Client: The target is FAD assembly factor SdhE from Alphaproteobacteria: MTLDHMRLPGNRQAGGKMEEHEERLRKLRMRSWRRGIKEMDLILGPFSDSEIEAMSPADLDLYEVLLNENDQDLYPWITARFSGNHPGPEQFSALLDRVADFARDRLAKKN

The starting antibody Fv, numbered sequentially along each chain, is: VH: QVQLQESGPGLVAPSQSLSITCTVSGFSLSKSTVNWVRQPPGKGLEWLGMILIFGLKIYNSALKSRLSISKDNSKSQVFLKMNSLHTDDTARYYCARENGAGMDYWGQGTTVTVSS VL: DIVLTQSPASLSASVGETVTITCRASGNVNYQLAWYQQKQGKSPQLLVYYADELYDGVPSRFSGSGSGTQYSLKINSLQPDDFGSYYCQHDYYDDTFGGGTKLEIK

A model of the two together, with the target as the first chain:
Amino acid sequence: MTLDHMRLPGNRQAGGKMEEHEERLRKLRMRSWRRGIKEMDLILGPFSDSEIEAMSPADLDLYEVLLNENDQDLYPWITARFSGNHPGPEQFSALLDRVADFARDRLAKKN
Amino acid sequence: QVQLQESGPGLVAPSQSLSITCTVSGFSLSKSTVNWVRQPPGKGLEWLGMILIFGLKIYNSALKSRLSISKDNSKSQVFLKMNSLHTDDTARYYCARENGAGMDYWGQGTTVTVSS
Amino acid sequence: DIVLTQSPASLSASVGETVTITCRASGNVNYQLAWYQQKQGKSPQLLVYYADELYDGVPSRFSGSGSGTQYSLKINSLQPDDFGSYYCQHDYYDDTFGGGTKLEIK
Repeated sequence: MTLDHMRLPGNRQAGGKMEEHEERLRKLRMRSWRRGIKEMDLILGPFSDSEIEAMSPADLDLYEVLLNENDQDLYPWITARFSGNHPGPEQFSALLDRVADFARDRLAKKN
Repeated sequence: QVQLQESGPGLVAPSQSLSITCTVSGFSLSKSTVNWVRQPPGKGLEWLGMILIFGLKIYNSALKSRLSISKDNSKSQVFLKMNSLHTDDTARYYCARENGAGMDYWGQGTTVTVSS
Repeated sequence: DIVLTQSPASLSASVGETVTITCRASGNVNYQLAWYQQKQGKSPQLLVYYADELYDGVPSRFSGSGSGTQYSLKINSLQPDDFGSYYCQHDYYDDTFGGGTKLEIK
């Protein structure tokens, strides 16, 4: 079920192999920061910097699948949780809750 | 074609407020983030803040107590307000569209002079 | 807040030369670095984003590189139209510009 997207630009170095886990985390952080909507950069980017290193392998797999969703779906799934609503696919529900909890203070302070 | 145009007061007295309007065309404010950037005479660029697609606002931390950004999507206008002006706020003020790639379209800028 | 320090602050070069401008960040900006050109009396223009992605329409003699805290803009075979000021900018968590580099004709 996994769709391979274009690899991130830039060079996968050089000089030797990186550990697969560290390489995976780096790619996931880049995918989190380079979205099509700036609000999503600011939701997923900081979350990925803070939270994904400690994820279980199963949670990390699910996060990677979540990142394949488009931002037009992701944004309302996440932000509706700021108001107590929980839309979106059930498979992502707990993960979306976690992302929304992390982002709430950062985004809810629009004046 | 994408265009942004700033319109401001020109001359403003210290301690007063500055209001600048950015009028955009060729794109929708519901689909692009707009940034505000200023440049004092003979100096570099200073980022002031931005208003994002869904209305989130982020400000330069050093100036945030004096800044307010808003927009009206239906009028294709973005507004910058700065309170408690100092002579150091004399600058050319730009609005610029951001589309994931950085600030790819800029207005020509409007000069604001803060002087008695 | 992350501070971007550009060097050199100014630079003289001749048409046809290759120049490199650097941007050092006080902390990791994770490739979220852009370069802008500003000609005298004009608005800035985007050259490079994500550290090494060339913006559409920018000549291929411009290139960006770097990672972490160290980034560079390289201009091969300088043309008369390339003289002006250059700014780096990051948007990793917060958003700041470097102090600029003025490129003058020798």

Consultant: The structures and outcomes here all come from computer prediction, and none is a laboratory measurement.

Client: What do HC L52N and HC G55Q do in the first trial?

Consultant: Both sit in CDR-H2, where L52 rests against target K38 and E39, and G55 grazes E39. The variant is expected to be a much weaker binder. It has no reliable pose, so the cause is unclear, and the starting design remains the template.

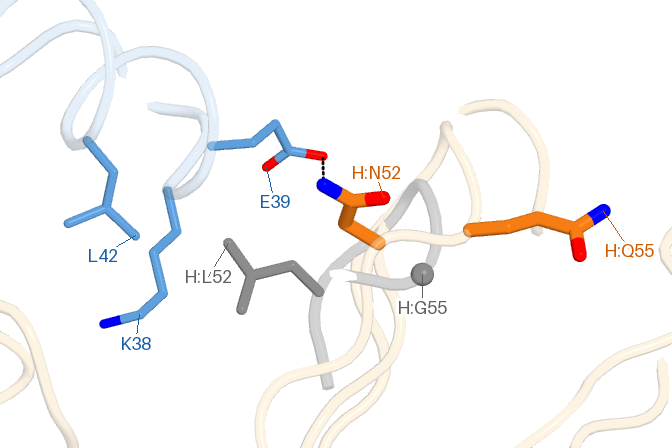
HC L52N and G55Q near target K38, E39 and L42, with old side chains gray, new ones orange and target residues blue. In every panel, a dashed line is a polar contact in that particular model; the description keeps to bonds found in a majority of the models.

Client: What about HC I53H with LC Q32L and LC Y93F?

Consultant: HC I53 makes a backbone hydrogen bond to target E39. LC Q32 (CDR-L1) touches target W33, while LC Y93 (CDR-L3) contacts W33, P46 and R106 and hydrogen-bonds to D49. Predicted binding is essentially unchanged, so the template stays. In a shifted pose, HC H53 adds hydrogen bonds to the target backbone, and LC L32 still meets W33. LC F93, lacking the hydroxyl, loses D49 but reaches L42, L107 and K110. Gains and losses may cancel.

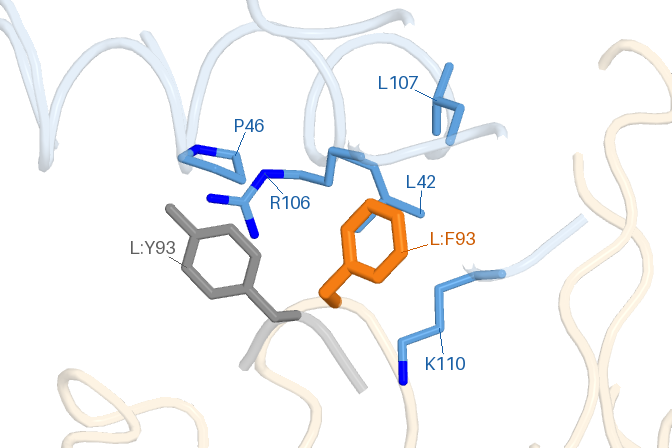
LC Y93F with target L42, P46, R106, L107 and K110, the old binder overlaid on the new pose.

Client: And HC L52Y with HC G55A?

Consultant: Again, L52 lies against target K38 and E39, with G55 at the fringe. This pair comes out behind in the prediction. Y52 trades K38 for L42, and A55 finds no lasting contact. The ring may fit poorly, or the loop may need glycine's flexibility.

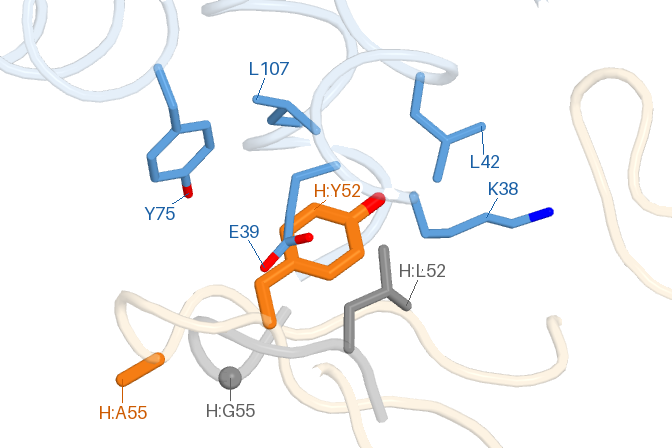
HC L52Y and G55A with target K38, E39, L42, Y75 and L107.

Client: How do HC L52W, LC Y31R and LC Y93S fare together?

Consultant: Besides HC L52's packing, this involves LC Y31's light touch on target R34 and LC Y93's hold on W33, P46, D49 and R106. The modelled interaction gets much weaker. HC W52 spreads over target E39, L42, I43, Y75 and L107, but LC R31 has no steady partner and LC S93 makes only a backbone hydrogen bond to K110. The added bulk apparently cannot make up for the lost tyrosine contacts.

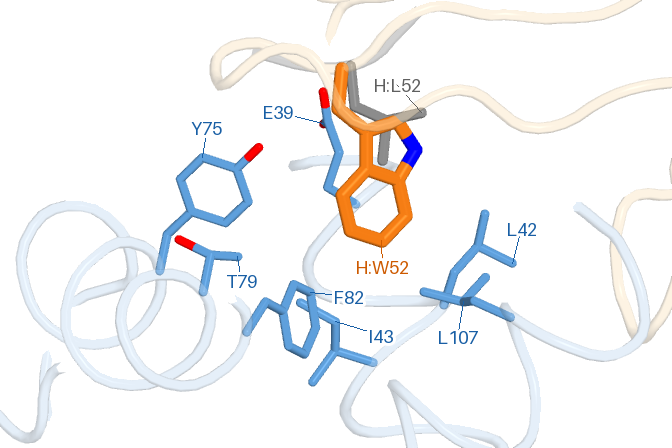
HC L52W with target E39, L42, I43, Y75 and L107, the old binder overlaid on the new pose.

Client: What happens with HC F54I and LC Q32R?

Consultant: HC F54, in CDR-H2, contacts target E39 and Y75, and LC Q32 leans on W33. The pair is predicted to strengthen binding and becomes the template. HC I54 nestles against target Y75 and F82. LC R32 hydrogen-bonds to W33's backbone and forms a salt bridge with D41, which LC Y50 now hydrogen-bonds too. These gains plausibly outweigh placing arginine near the positive K38 and losing HC E98's salt bridge to that lysine.

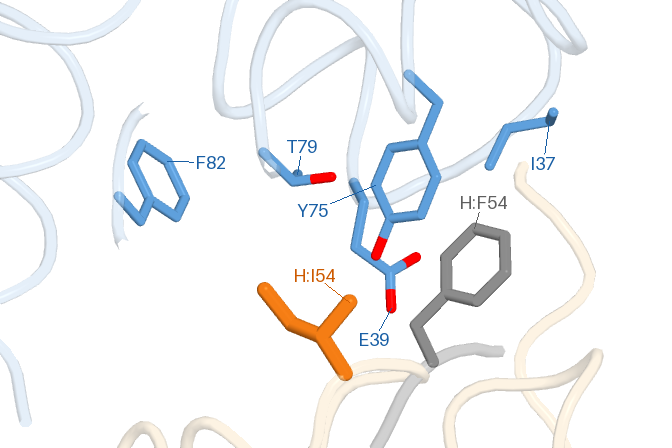
HC F54I with target I37, E39, Y75, T79 and F82.

Client: What about HC L52K, I53R and K57W, all in CDR-H2?

Consultant: In this template, L52 touches target E39 and L42, I53 holds E39, and K57 makes a backbone hydrogen bond to N111. The result is a far poorer predicted binder, with no dependable pose. Positive charges might seem to suit E39, but burying them near hydrophobic L42 could be costly.

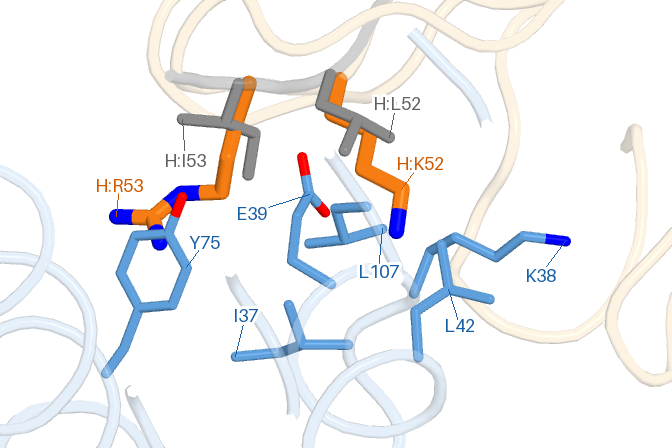
HC I53R and L52K overlaid on the earlier pose, near target K38, E39, L42 and Y75.

Client: And HC L56R with HC E98V?

Consultant: L56 (CDR-H2) contacts target L107, and E98 (CDR-H3) lies against K38 without its former salt bridge. This variant comes out ahead in the prediction, so both substitutions enter the template. R56 runs along the target's C-terminal helix, hydrogen-bonding to the backbone of D105, R106 and A108 despite the positive K110 nearby. V98 keeps the K38 contact, and HC G100 gains a backbone hydrogen bond with G36. Arginine may suit the exposed carbonyls at a helix end, though the credit cannot be divided.

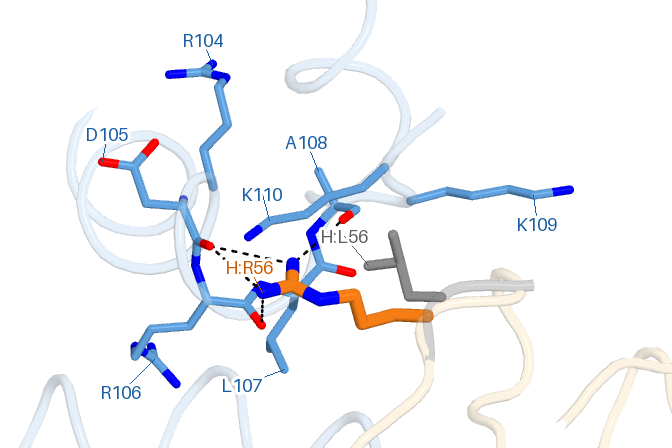
HC L56R with target D105, R106, L107, A108 and K110.

Client: What comes of HC V98L and LC D91S?

Consultant: Both meet target K38, HC V98 through packing and LC D91 (CDR-L3) through a salt bridge. Together they are predicted to weaken binding. HC L98 still touches the lysine, but LC S91 hardly does, and the pose moves. Losing the charge pair is the likelier cause.

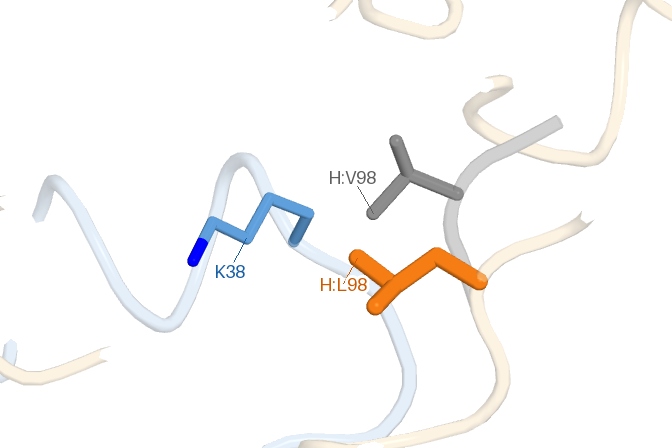
HC V98L beside target K38.

Client: How about HC T33G with LC Y31S?

Consultant: HC T33, in CDR-H1, sits against target K38, while LC Y31 only brushes R34. The modelled interaction gets weaker. HC G33 has no steady contact, LC S31 stays peripheral, and HC R56 lets go of target A108. Removing the threonine side chain may leave a gap beside K38.

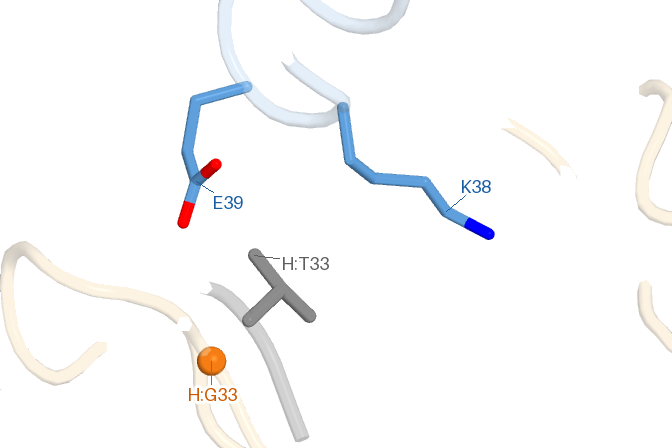
HC T33G with target K38 and E39.

Client: What do LC Y50Q and LC Y93F do?

Consultant: Y50, in CDR-L2, rests on target R34 and hydrogen-bonds to D41. Y93 covers W33 and P46 and hydrogen-bonds to D49. This is expected to be a much weaker binder, and no trustworthy pose emerges. Y93F was tolerated earlier, which casts suspicion on Y50Q, although the surrounding residues differed then.

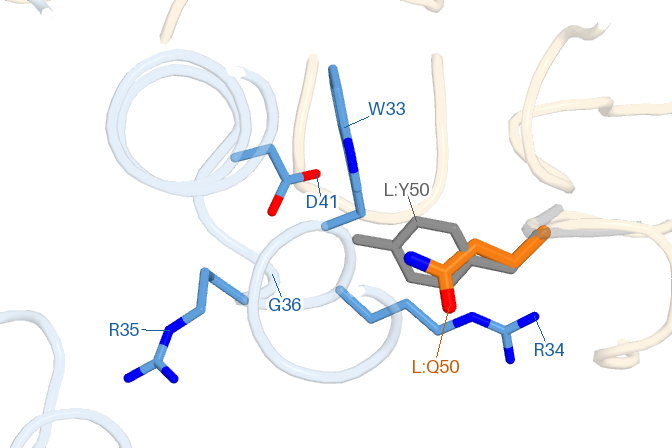
LC Y50Q overlaid on the earlier pose, near target W33, R34, G36 and D41.

Client: And HC G55L with LC R32N?

Consultant: HC G55 skims target K109, and LC R32 grips W33 and forms the salt bridge with D41. The variant falls far behind in the prediction. HC L55 finds no stable partner. LC N32 keeps W33 and hydrogen-bonds to R34, but being short and neutral it loses D41. The pose also shifts, taking HC I54 off target T79 and F82. Either substitution could be responsible.

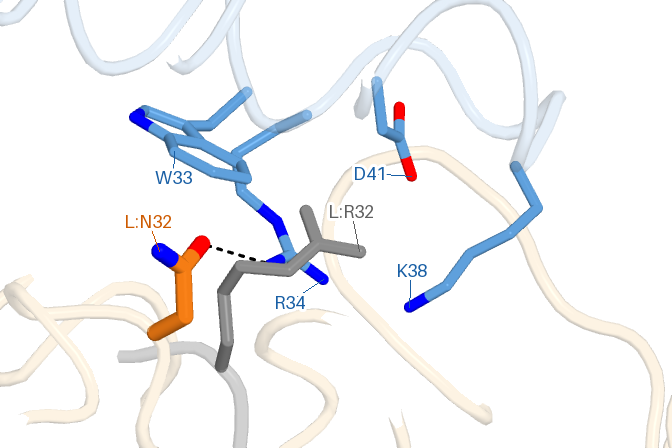
LC R32N with target W33, R34, K38 and D41.

Client: What about HC G55D with LC D52Y?

Consultant: Both start at the margins, HC G55 near target K109 and LC D52 (CDR-L2) near R34. They are predicted to weaken binding sharply. LC Y52 reaches target M6, HC D55 has no steady contact, and neighbouring HC R56 loses much of its hold on the helix. Replacing glycine may distort CDR-H2, which would fit the earlier trials at that position.

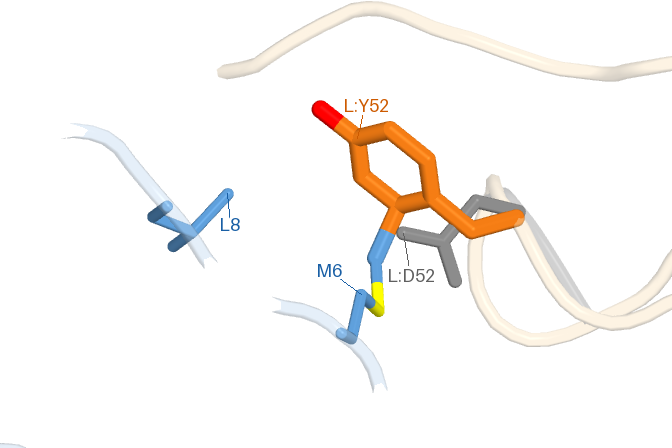
LC D52Y with target M6 and L8, the old binder overlaid on the new pose.

Client: How do HC L52V, HC I54V and LC Y31D turn out?

Consultant: HC L52 contacts target E39 and L42, HC I54 packs against T79 and F82, and LC Y31 grazes R34. The modelled interaction gets far weaker. HC V52 loses L42, HC V54 scarcely reaches Y75, and LC D31 forms no salt bridge with R34. The valines are probably too short to fill this surface.

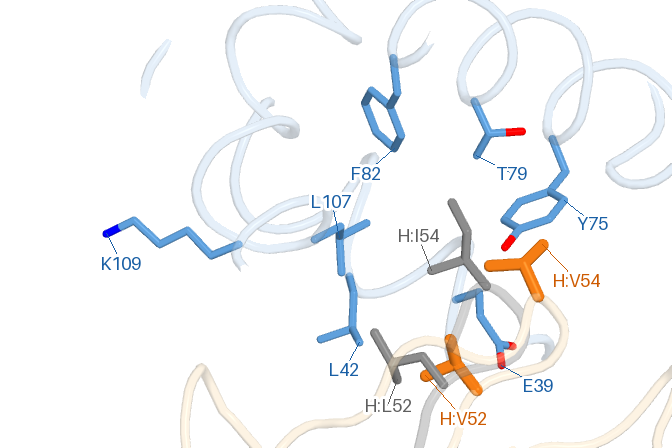
HC I54V and L52V with target E39, L42, Y75, T79 and F82.

Client: And HC L52F with LC D95F?

Consultant: HC L52 sits on target E39 and L42, and LC D95 (CDR-L3) is just within reach of K38. This is a much poorer predicted binder. HC F52 adds target L107 and LC F95 packs against K38, but HC T33 and M50 lose that lysine and HC G100 loses G36. The rings may crowd out existing contacts.

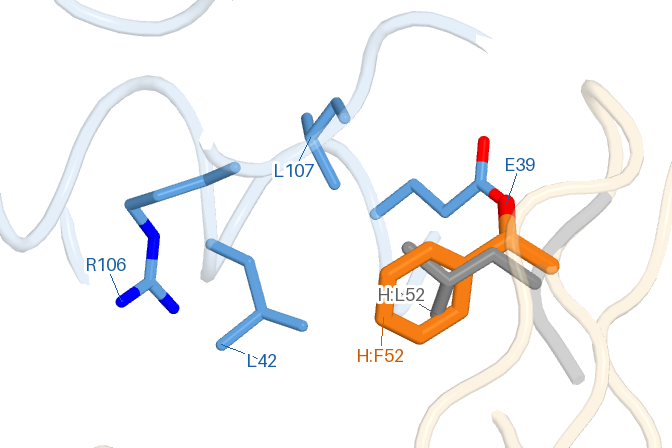
HC L52F with target E39, L42, R106 and L107.

Client: What happens with HC I54F and HC R56K?

Consultant: I54 lies on target T79 and F82, while R56 hydrogen-bonds along the C-terminal helix. The pair comes out far behind in the prediction. The restored F54 touches Y75 instead of T79 and F82, and K56 retains only R106's backbone and L107. Lysine keeps the charge but apparently cannot reproduce arginine's spread of hydrogen bonds.

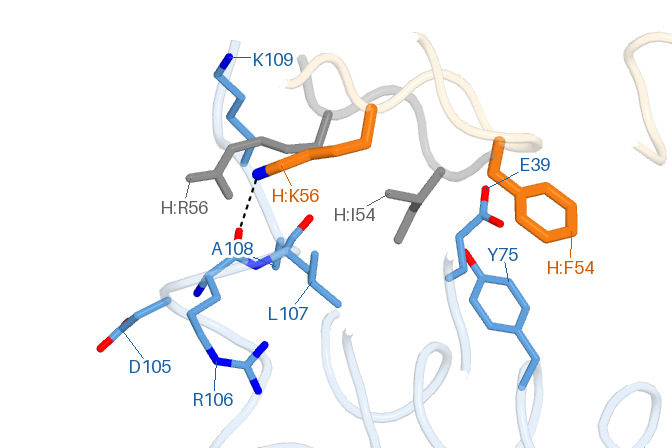
HC R56K and I54F with target E39, Y75, D105, R106, L107 and A108.

Client: What about HC R56I, HC G102D and LC Y31F?

Consultant: HC R56 has that hold on the helix, HC G102 (CDR-H3) has no steady contact, and LC Y31 brushes target R34. The variant is expected to be a stronger binder and becomes the template. HC I56 gives up the hydrogen bonds and packs against target F82 and L107, while HC I58 gains K110. Hydrophobic packing without charge repulsion may be the advantage. HC D102 and LC F31 make little or no contact, so their part is unexplained.

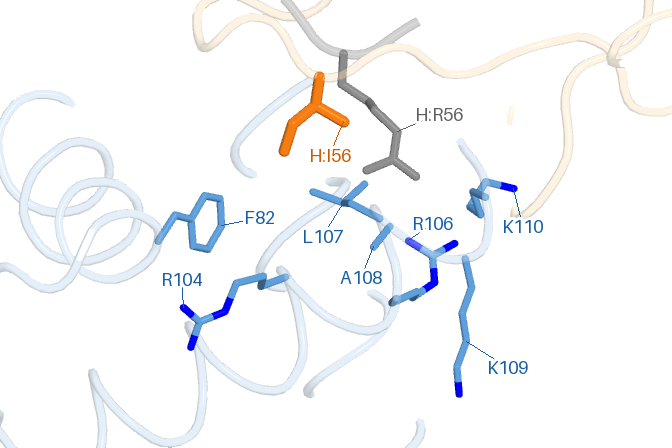
HC R56I with target F82, R106, L107, A108 and K110.

Client: Which design is best overall?

Consultant: That one, which carries HC F54I, L56I, E98V and G102D with LC Y31F and Q32R. It is a far better predicted binder than the start, with a confidently modelled interface: VH: QVQLQESGPGLVAPSQSLSITCTVSGFSLSKSTVNWVRQPPGKGLEWLGMILIIGIKIYNSALKSRLSISKDNSKSQVFLKMNSLHTDDTARYYCARVNGADMDYWGQGTTVTVSS VL: DIVLTQSPASLSASVGETVTITCRASGNVNFRLAWYQQKQGKSPQLLVYYADELYDGVPSRFSGSGSGTQYSLKINSLQPDDFGSYYCQHDYYDDTFGGGTKLEIK

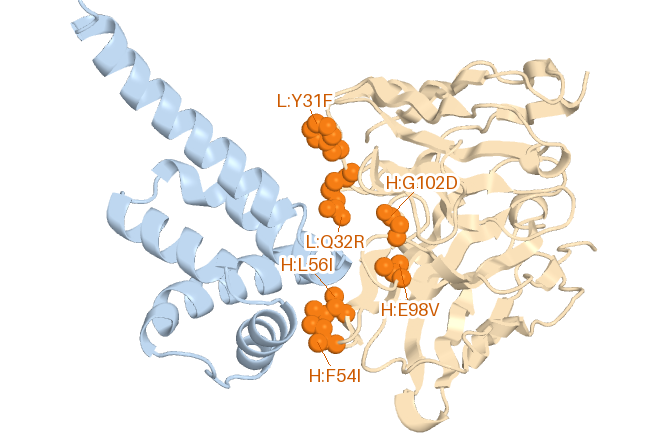
The final complex, with the target pale blue, the binder pale orange and side chains that differ from the start as orange spheres.

Client: So what does this target want from a binder?

Consultant: The predictions favor isoleucines at HC 54 and 56 for the largely hydrophobic patch of target Y75, T79, F82 and L107. Target K38 suits nonpolar packing from HC M50 and V98, with acidic partners at LC 91 and 95. LC R32 and Y50 engage target D41, LC D52 and E53 pair with R34, and tyrosines at LC 92 and 93 cover W33 while hydrogen-bonding to D49.

They also favor keeping HC T33, L52 and G55, and avoiding valine at HC 54, lysine at HC 56, or removal of the charge at LC 32 or 91. Every replacement of HC L52 or G55 belongs to a poorer predicted binder, even when contacts are added. Since substitutions always come in groups here, each single-position preference remains an inference.